A histidine, with a glutamate nearby, sits midway along a helical face of the target, a nucleoside-diphosphate sugar epimerase from Paenibacillus, or possibly one domain of it. An 87-residue minibinder lays two helices along this face.

Target: MEREKDALVRHISRSHLELAKILHYKSEVAAHMAGLIGQIPDKNPAFADNETLLSQSVNVTRNVTSYLSSLADLEEALATNLGLVVKELESGEGDE

Starting binder: MDKKDLKKIIKALEKQKKLIEKALKYNDKQYEEVEKLYKESGKSEEDNDEKDEYKELFKSLKIEKNELVELYEKEDEFLEILKEFLK

Folding the sequences together gives this model.
Amino acid sequence: MEREKDALVRHISRSHLELAKILHYKSEVAAHMAGLIGQIPDKNPAFADNETLLSQSVNVTRNVTSYLSSLADLEEALATNLGLVVKELESGEGDE
Amino acid sequence: MDKKDLKKIIKALEKQKKLIEKALKYNDKQYEEVEKLYKESGKSEEDNDEKDEYKELFKSLKIEKNELVELYEKEDEFLEILKEFLK
Repeated sequence: MEREKDALVRHISRSHLELAKILHYKSEVAAHMAGLIGQIPDKNPAFADNETLLSQSVNVTRNVTSYLSSLADLEEALATNLGLVVKELESGEGDE
Repeated sequence: MDKKDLKKIIKALEKQKKLIEKALKYNDKQYEEVEKLYKESGKSEEDNDEKDEYKELFKSLKIEKNELVELYEKEDEFLEILKEFLK
């Protein structure tokens, strides 16, 4: 049904826009962590916040890795499924 | 100690760069498949709402690609900073 195809296309579009927002946020977090960690030798190395910063950065980095793994799997699944839909349409239109 | 945590972050960033490369590959593939899907729809200017849905999907894929590239570049810069600390 065309209404179901339009809803699928709209859902995928909205999903990618939401993923783009999350990616932007993670990019900002990565830049912020790089700035803070890059200042460690110039700041006070005995400062307790540096140990906490590094430990929290490990946790954030692991969460980003898990997110990107799921994202890559999602993108692969979407590409595969779209390819199957296209092949179905092409087989039905080969004679027309 | 700092070096242990730095090594963990470096390893994770290297993995993240590879995962971003994979996501970019399949983002590009989705774009190609959506182009074929749009062509196969047989719609030209008959139904602007359906063209708007495909147009939004093309746009969302492009926006996501740009964000993936930006993240990749920032993680690469971060990785270089961390590797300098370990020298």

All structures and outcomes here are computed, with each verdict coming from a modelled interface and none from an assay. Each variant is compared with the template, the best design so far. Swaps are always in the binder, and residues with three-letter names are the target's unless assigned to the binder.

## Position 33

Q: Binder Glu33, on the first helix, rests against target Leu82 and Gly83. If you tried E33R, what outcome for binding would you anticipate?

A: A predicted decline. Arginine keeps those contacts and hydrogen-bonds to the Ala79 backbone, while binder Lys29 loses touch with Ala79. Crowding a second positive side chain beside that lysine may be the cost.

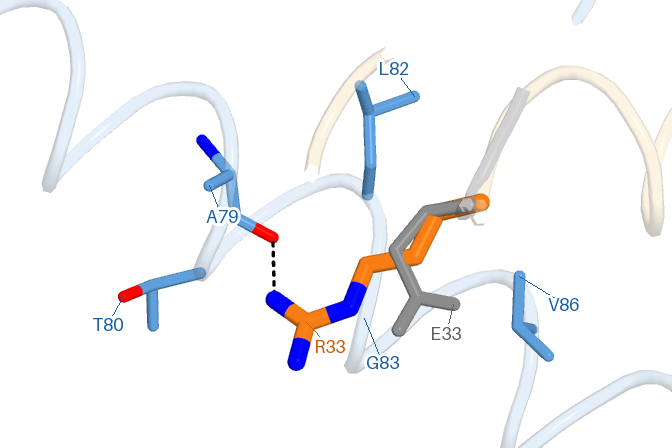
E33R near target Ala79, Leu82 and Gly83, with the old side chain gray, the new one orange and target residues blue. Dashes in these pictures mark polar contacts in a single prediction; the text counts only contacts that most of the models share.

## Positions 22, 53 and 60

Q: Binder Lys22 forms salt bridges with Asp73 and Glu76, binder Glu53 pairs with Arg10, and binder Ser60 touches Ser13 and Leu17. Is K22P+E53L+S60T predicted to be the better binder?

A: No, predicted far worse, with no reliable placement on the target. Plausibly, proline disrupts the first helix while charge pairing disappears from both.

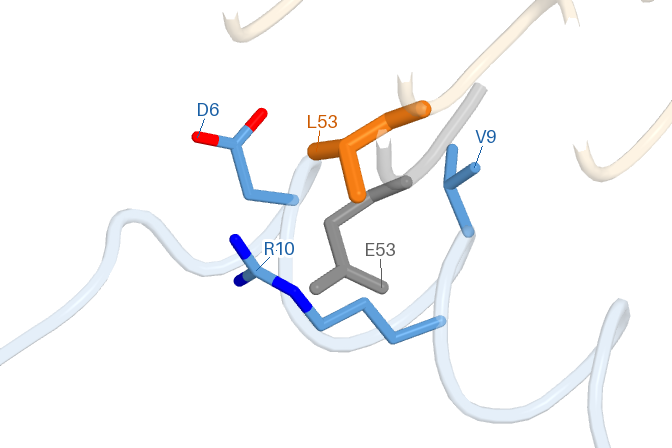
E53L beside target Asp6, Val9 and Arg10.

## Position 12

Q: Binder Ala12, on the first helix, touches Thr61. Does A12N weaken or strengthen the modelled association?

A: It strengthens it greatly in the model and becomes the template. Asparagine hydrogen-bonds to Thr61, its backbone bonds to Thr65, and binder Lys43 gains a salt bridge with Asp6. A neutral amide may suit these threonines, though the new bonds need not explain the whole gain.

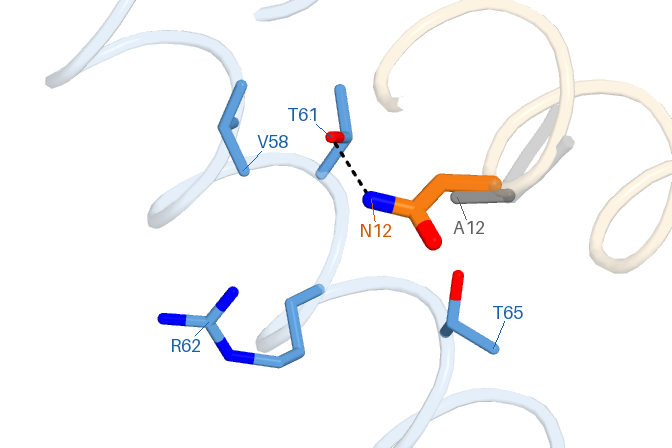
A12N among target Val58, Thr61, Arg62 and Thr65.

## Position 43

Q: Binder Lys43 reaches Asp6 from the loop between the helices. What would you expect K43Q to do to binding?

A: Essentially no predicted change. Glutamine finds no lasting partner, so the lost salt bridge, probably exposed to water, seems to contribute little.

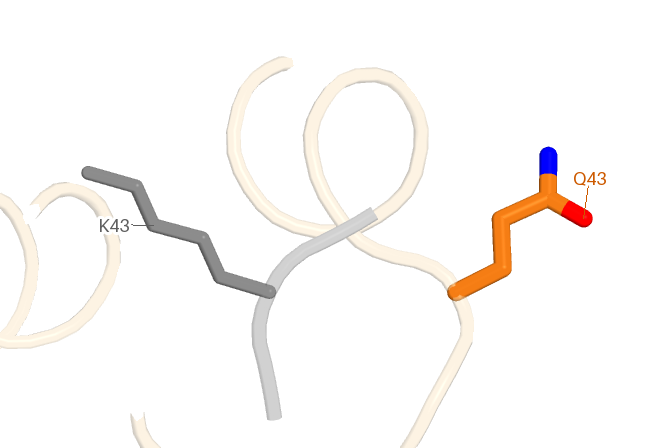
K43Q with the old binder laid onto the new pose, and no target residue near enough to draw.

## Position 64

Q: Binder Glu64, on the second helix, hydrogen-bonds to the central His16 and lies near Glu75. Is E64A predicted to bind better?

A: Yes, predicted better, and it becomes the template. Alanine still touches His16, although the hydrogen bonds to it from binder positions 64 and 30 both vanish. Relieving repulsion with Glu75 probably outweighs that loss.

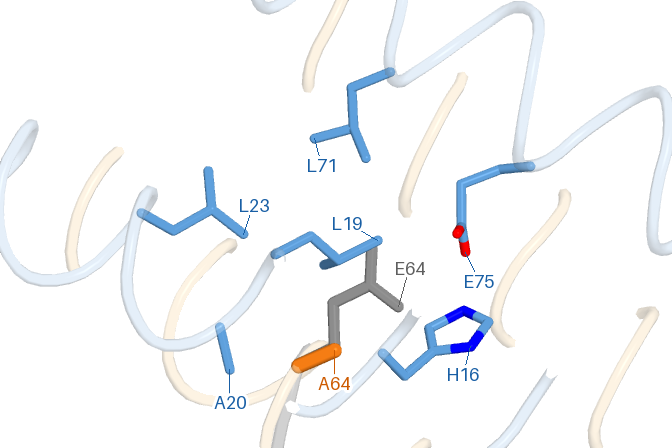
E64A beside target His16, Ala20, Leu23 and Glu75.

## Positions 1, 33 and 78

Q: Binder Met1 grazes Phe47, binder Glu33 meets Leu82 and Gly83, and binder Phe78 lies against Met33, Ala34 and Ile37. Does M1L+E33Q+F78M weaken or strengthen the computed association?

A: It weakens it sharply in the prediction. Leucine reaches Ile40 and glutamine bonds to the Ala79 backbone, but methionine shifts toward Ala30 and leaves Ile37. The ring may fill this greasy patch better, though no swap is isolated.

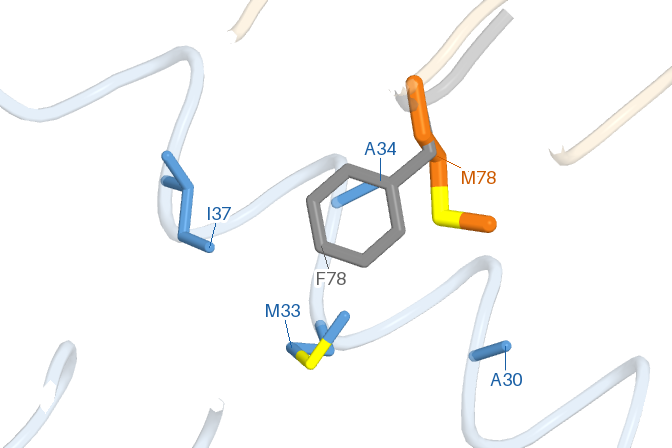
F78M against target Ala30, Met33, Ala34 and Ile37.

## Positions 19, 70 and 85

Q: Binder Leu19 touches Leu68 and Ser69, binder Glu70 skims Ser27, and binder Phe85 covers Ile37, Gly38, Ile40 and Pro41. What binding outcome would you anticipate from L19N+E70I+F85K?

A: A predicted improvement, and all three swaps enter the template. Asparagine adds a hydrogen bond to the Thr65 backbone, while isoleucine stays peripheral. Lysine still lies along Ile37 and Gly38, bonds to the Ile40 backbone and pairs with Asp42. Its greasy stem and charged tip seem suited to this edge, but the credit belongs to the set.

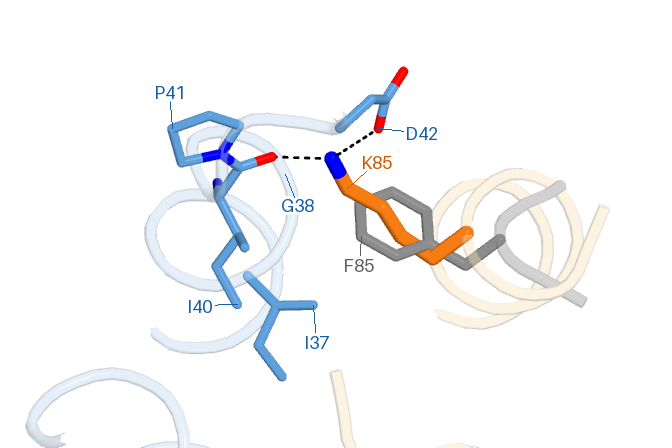
F85K beside target Ile37, Gly38, Ile40 and Asp42.

## Positions 12, 13 and 67

Q: Binder Asn12 now bonds to Thr61 and the Val58 backbone, binder Leu13 brushes Thr61, and binder Glu67 bonds to His24 beside Ala20 and Leu23. Is N12D+L13Q+E67L predicted to bind better?

A: No, predicted far worse. Aspartate drops the bonds to Val58 and Thr61, glutamine settles against Thr61, and leucine loses His24. A poorly paired charge or the missing histidine bond could be responsible.

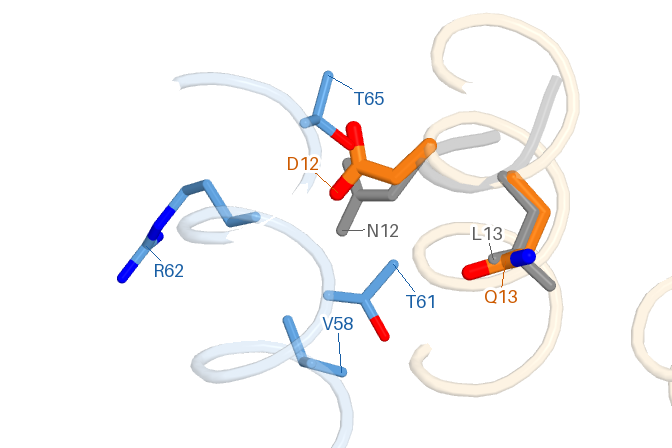
N12D+L13Q near target Val58, Thr61, Arg62 and Thr65.

## Position 33 with threonine

Q: Binder Glu33 still contacts Leu82 and Gly83. Does E33T weaken or strengthen the modelled association?

A: Neither, by the prediction. Threonine keeps only Leu82, suggesting that the glutamate's charge and reach matter little.

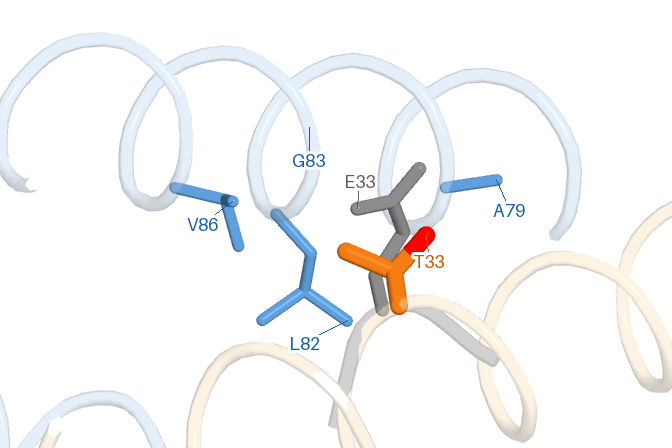
E33T beside target Leu82 and Gly83.

## Positions 33, 61 and 71

Q: In the binder, Glu33 meets target Leu82 and Gly83, Leu61 meets target His16, and Leu71 meets target Ser27 and Leu68. What would you anticipate for binding with E33P+L61Q+L71R?

A: A large predicted decline. Proline retains Leu82 and glutamine retains His16, while arginine trades Leu68 for Leu23 and bonds to the Lys26 backbone. A strained helix and the loss of hydrophobic leucines are both plausible causes.

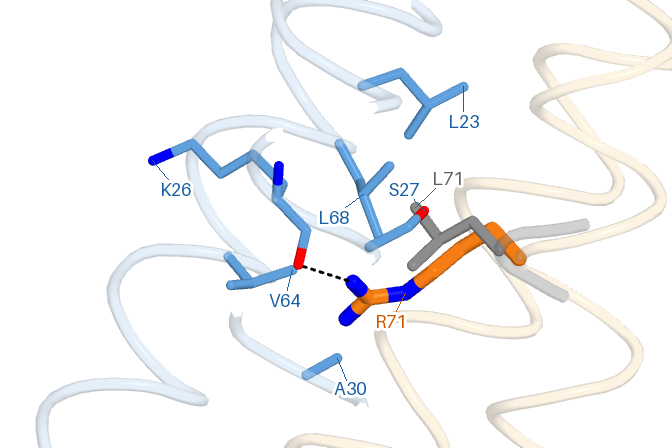
L71R among target Leu23, Lys26, Ser27 and Leu68.

## Position 12 with alanine

Q: Binder Asn12 bonds to Val58 and Thr61 and touches Arg62. Is N12A predicted to be the better binder?

A: No, predicted comparable. Those bonds go, but alanine keeps the backbone bond to Thr65, and binder Ile9 and Leu13 settle against Thr61. The contacts do not fully explain why reversing a large gain costs so little. Asparagine's benefit appears to depend on the rest of the design.

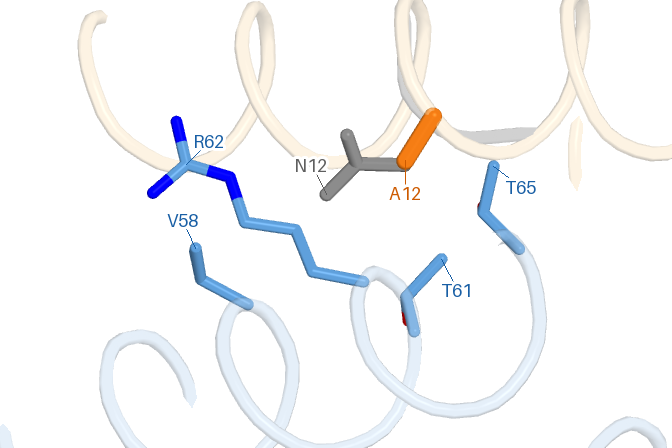
N12A near target Val58, Thr61, Arg62 and Thr65.

## Position 33 with histidine

Q: With binder Glu33 against Leu82 and Gly83, does E33H weaken or strengthen the computed association?

A: Neither, in the model. Histidine adds Val86 and bonds to the Ala79 backbone, while binder Lys29 loses Ala79. Arginine displaced that contact too, so its penalty may owe more to charge or length.

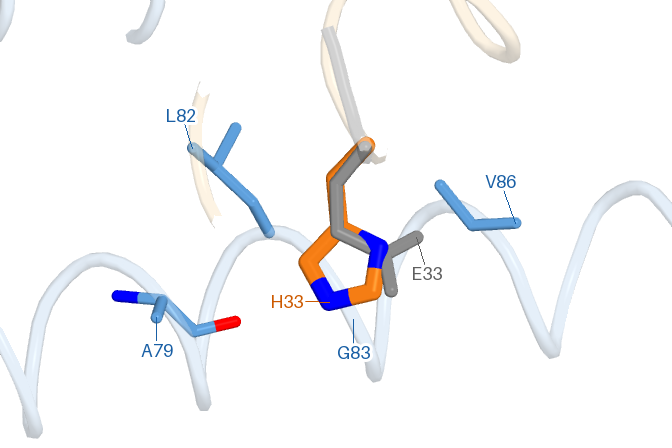
E33H among target Ala79, Leu82, Gly83 and Val86.

## Position 33 with leucine

Q: The patch under binder Glu33, at Leu82 and Gly83, is nonpolar. If you tried E33L, what would you expect for binding?

A: Essentially no predicted change. Leucine extends to Ala79 and Val86, but binder Leu37 loses Val86, so the packing may simply be redistributed.

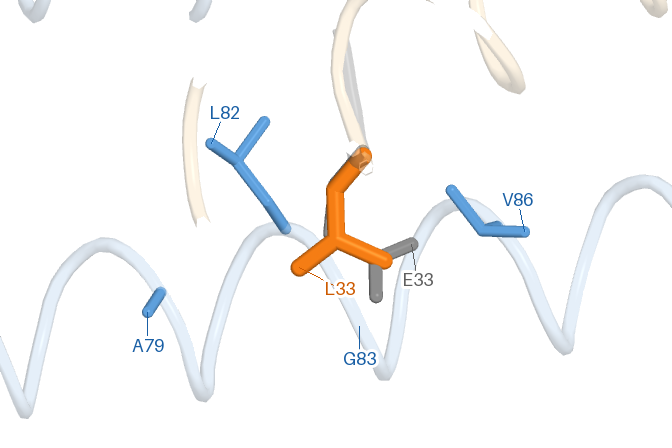
E33L among target Ala79, Leu82, Gly83 and Val86.

## Positions 37, 53 and 78

Q: Binder Leu37 touches Val86, binder Glu53 pairs with Arg10, and binder Phe78 covers Met33, Ala34 and Ile37. Is L37E+E53D+F78M predicted to bind better?

A: No, predicted far worse. Glutamate puts charge against Val86 and Leu89, aspartate keeps Arg10 but nears the like-charged Asp6, and methionine leaves Met33 and Ile37. Both F78M variants fare badly, which casts suspicion on that swap without isolating it.

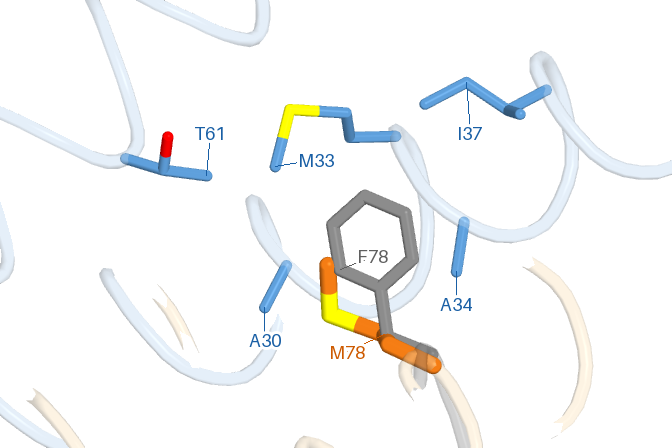
F78M near target Ala30, Met33, Ala34 and Ile37.

## Positions 19, 40 and 81

Q: Binder Asn19 bonds to the Thr65 backbone, binder Glu40 touches Leu89, and binder Ile81 touches Ala34. Does N19Y+E40V+I81Y weaken or strengthen the modelled association?

A: It is predicted to weaken it. The tyrosine at 19 lies on Thr65, Leu68 and Ser69 without that bond, valine keeps Leu89, and the tyrosine at 81 moves to Gly38. Bulky rings may shift the fit, as binder Glu67 also loses its His24 bond.

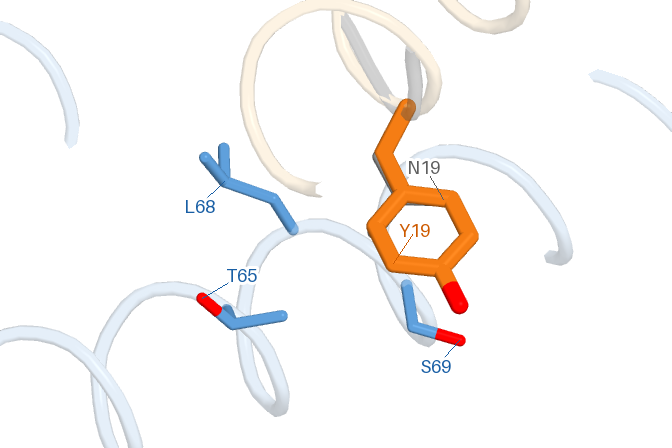
N19Y against target Thr65, Leu68 and Ser69.

## Position 19

Q: Besides bonding to Thr65, binder Asn19 touches Leu68 and Ser69. What binding outcome would you anticipate from N19H?

A: Essentially no predicted change. Histidine contacts the same residues without the hydrogen bond, so that bond appears dispensable.

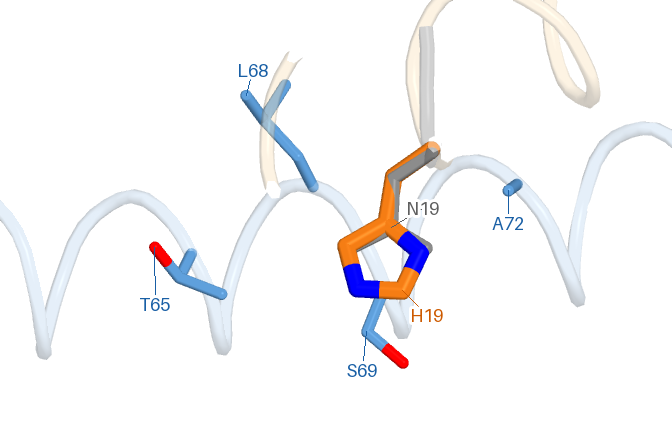
N19H near target Thr65, Leu68, Ser69 and Ala72.

## Position 81

Q: Binder Ile81, late in the second helix, rests on Ala34. Is I81V predicted to be the better binder?

A: No, predicted comparable. Valine touches Ile37 instead, apparently exchanging one modest hydrophobic contact for another.

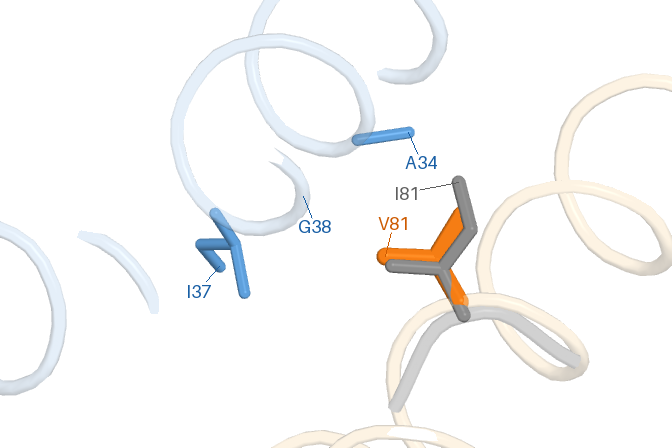
I81V near target Ala34, Ile37 and Gly38.

## Positions 71, 75 and 78

Q: Binder Leu71 meets Ser27 and Leu68, binder Glu75 grazes Leu68, and binder Phe78 covers Met33, Ala34 and Ile37. Does L71Y+E75R+F78Y weaken or strengthen the computed association?

A: It weakens it greatly in the prediction. The tyrosine at 71 spreads to Leu23, Lys26 and Val64, and arginine makes only glancing contact. The tyrosine at 78 bonds to the Ala31 backbone but abandons Met33 and Ile37, while binder Glu67 loses His24. The added bulk may unseat the second helix.

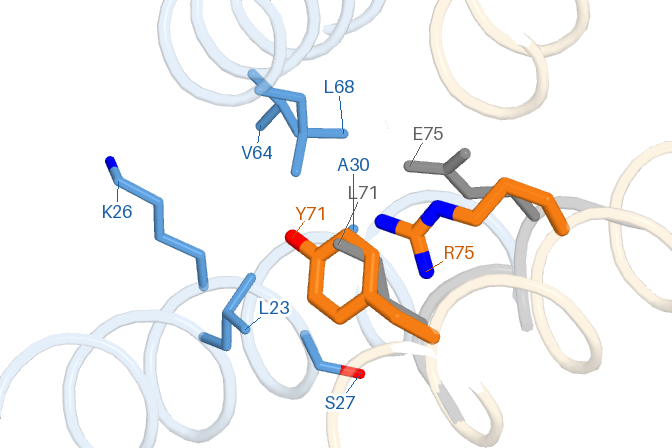
L71Y+E75R near target Leu23, Lys26, Ser27, Val64 and Leu68.

## What this target wants

The best design carries A12N+L19N+E64A+E70I+F85K. It is predicted to bind far better than the starting binder, with a confidently modelled interface.

Final binder: MDKKDLKKIIKNLEKQKKNIEKALKYNDKQYEEVEKLYKESGKSEEDNDEKDEYKELFKSLKIAKNELVILYEKEDEFLEILKEKLK

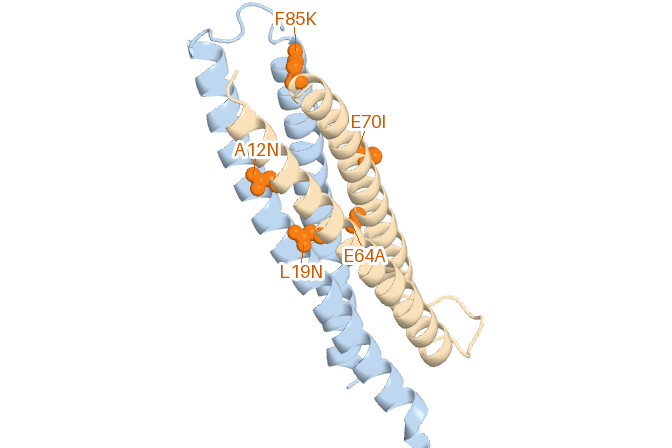
The final complex, with the target pale blue, the binder pale orange and side chains that differ from the start as orange spheres.

On the binder's first helix, the predictions favor a small neutral residue at 12, facing target Thr61. Binder Gln16, Tyr26 and Gln30 make extensive contacts but remain untested. Position 19 accepts asparagine or histidine, and position 33 accepts glutamate, threonine, histidine or leucine, with arginine disfavored.

On the second helix, the predictions favor alanine over glutamate at 64, near target His16 and Glu75, and accept isoleucine or valine at 81. Evidence from combined swaps supports lysine at 85 near target Asp42, phenylalanine at 78 on target Met33 and Ile37, and keeping the binder's leucines at 37, 61 and 71. It likewise supports the binder's Lys22, Glu53 and Glu67, which pair with the target's acidic patch, Arg10 and His24, respectively.

The predictions argue against an acid close to target Glu75 and, less certainly, against proline within the helices or added bulk at 71, 78 and 81. They do not reliably reward extra contacts, since a new one often displaces a neighbor's.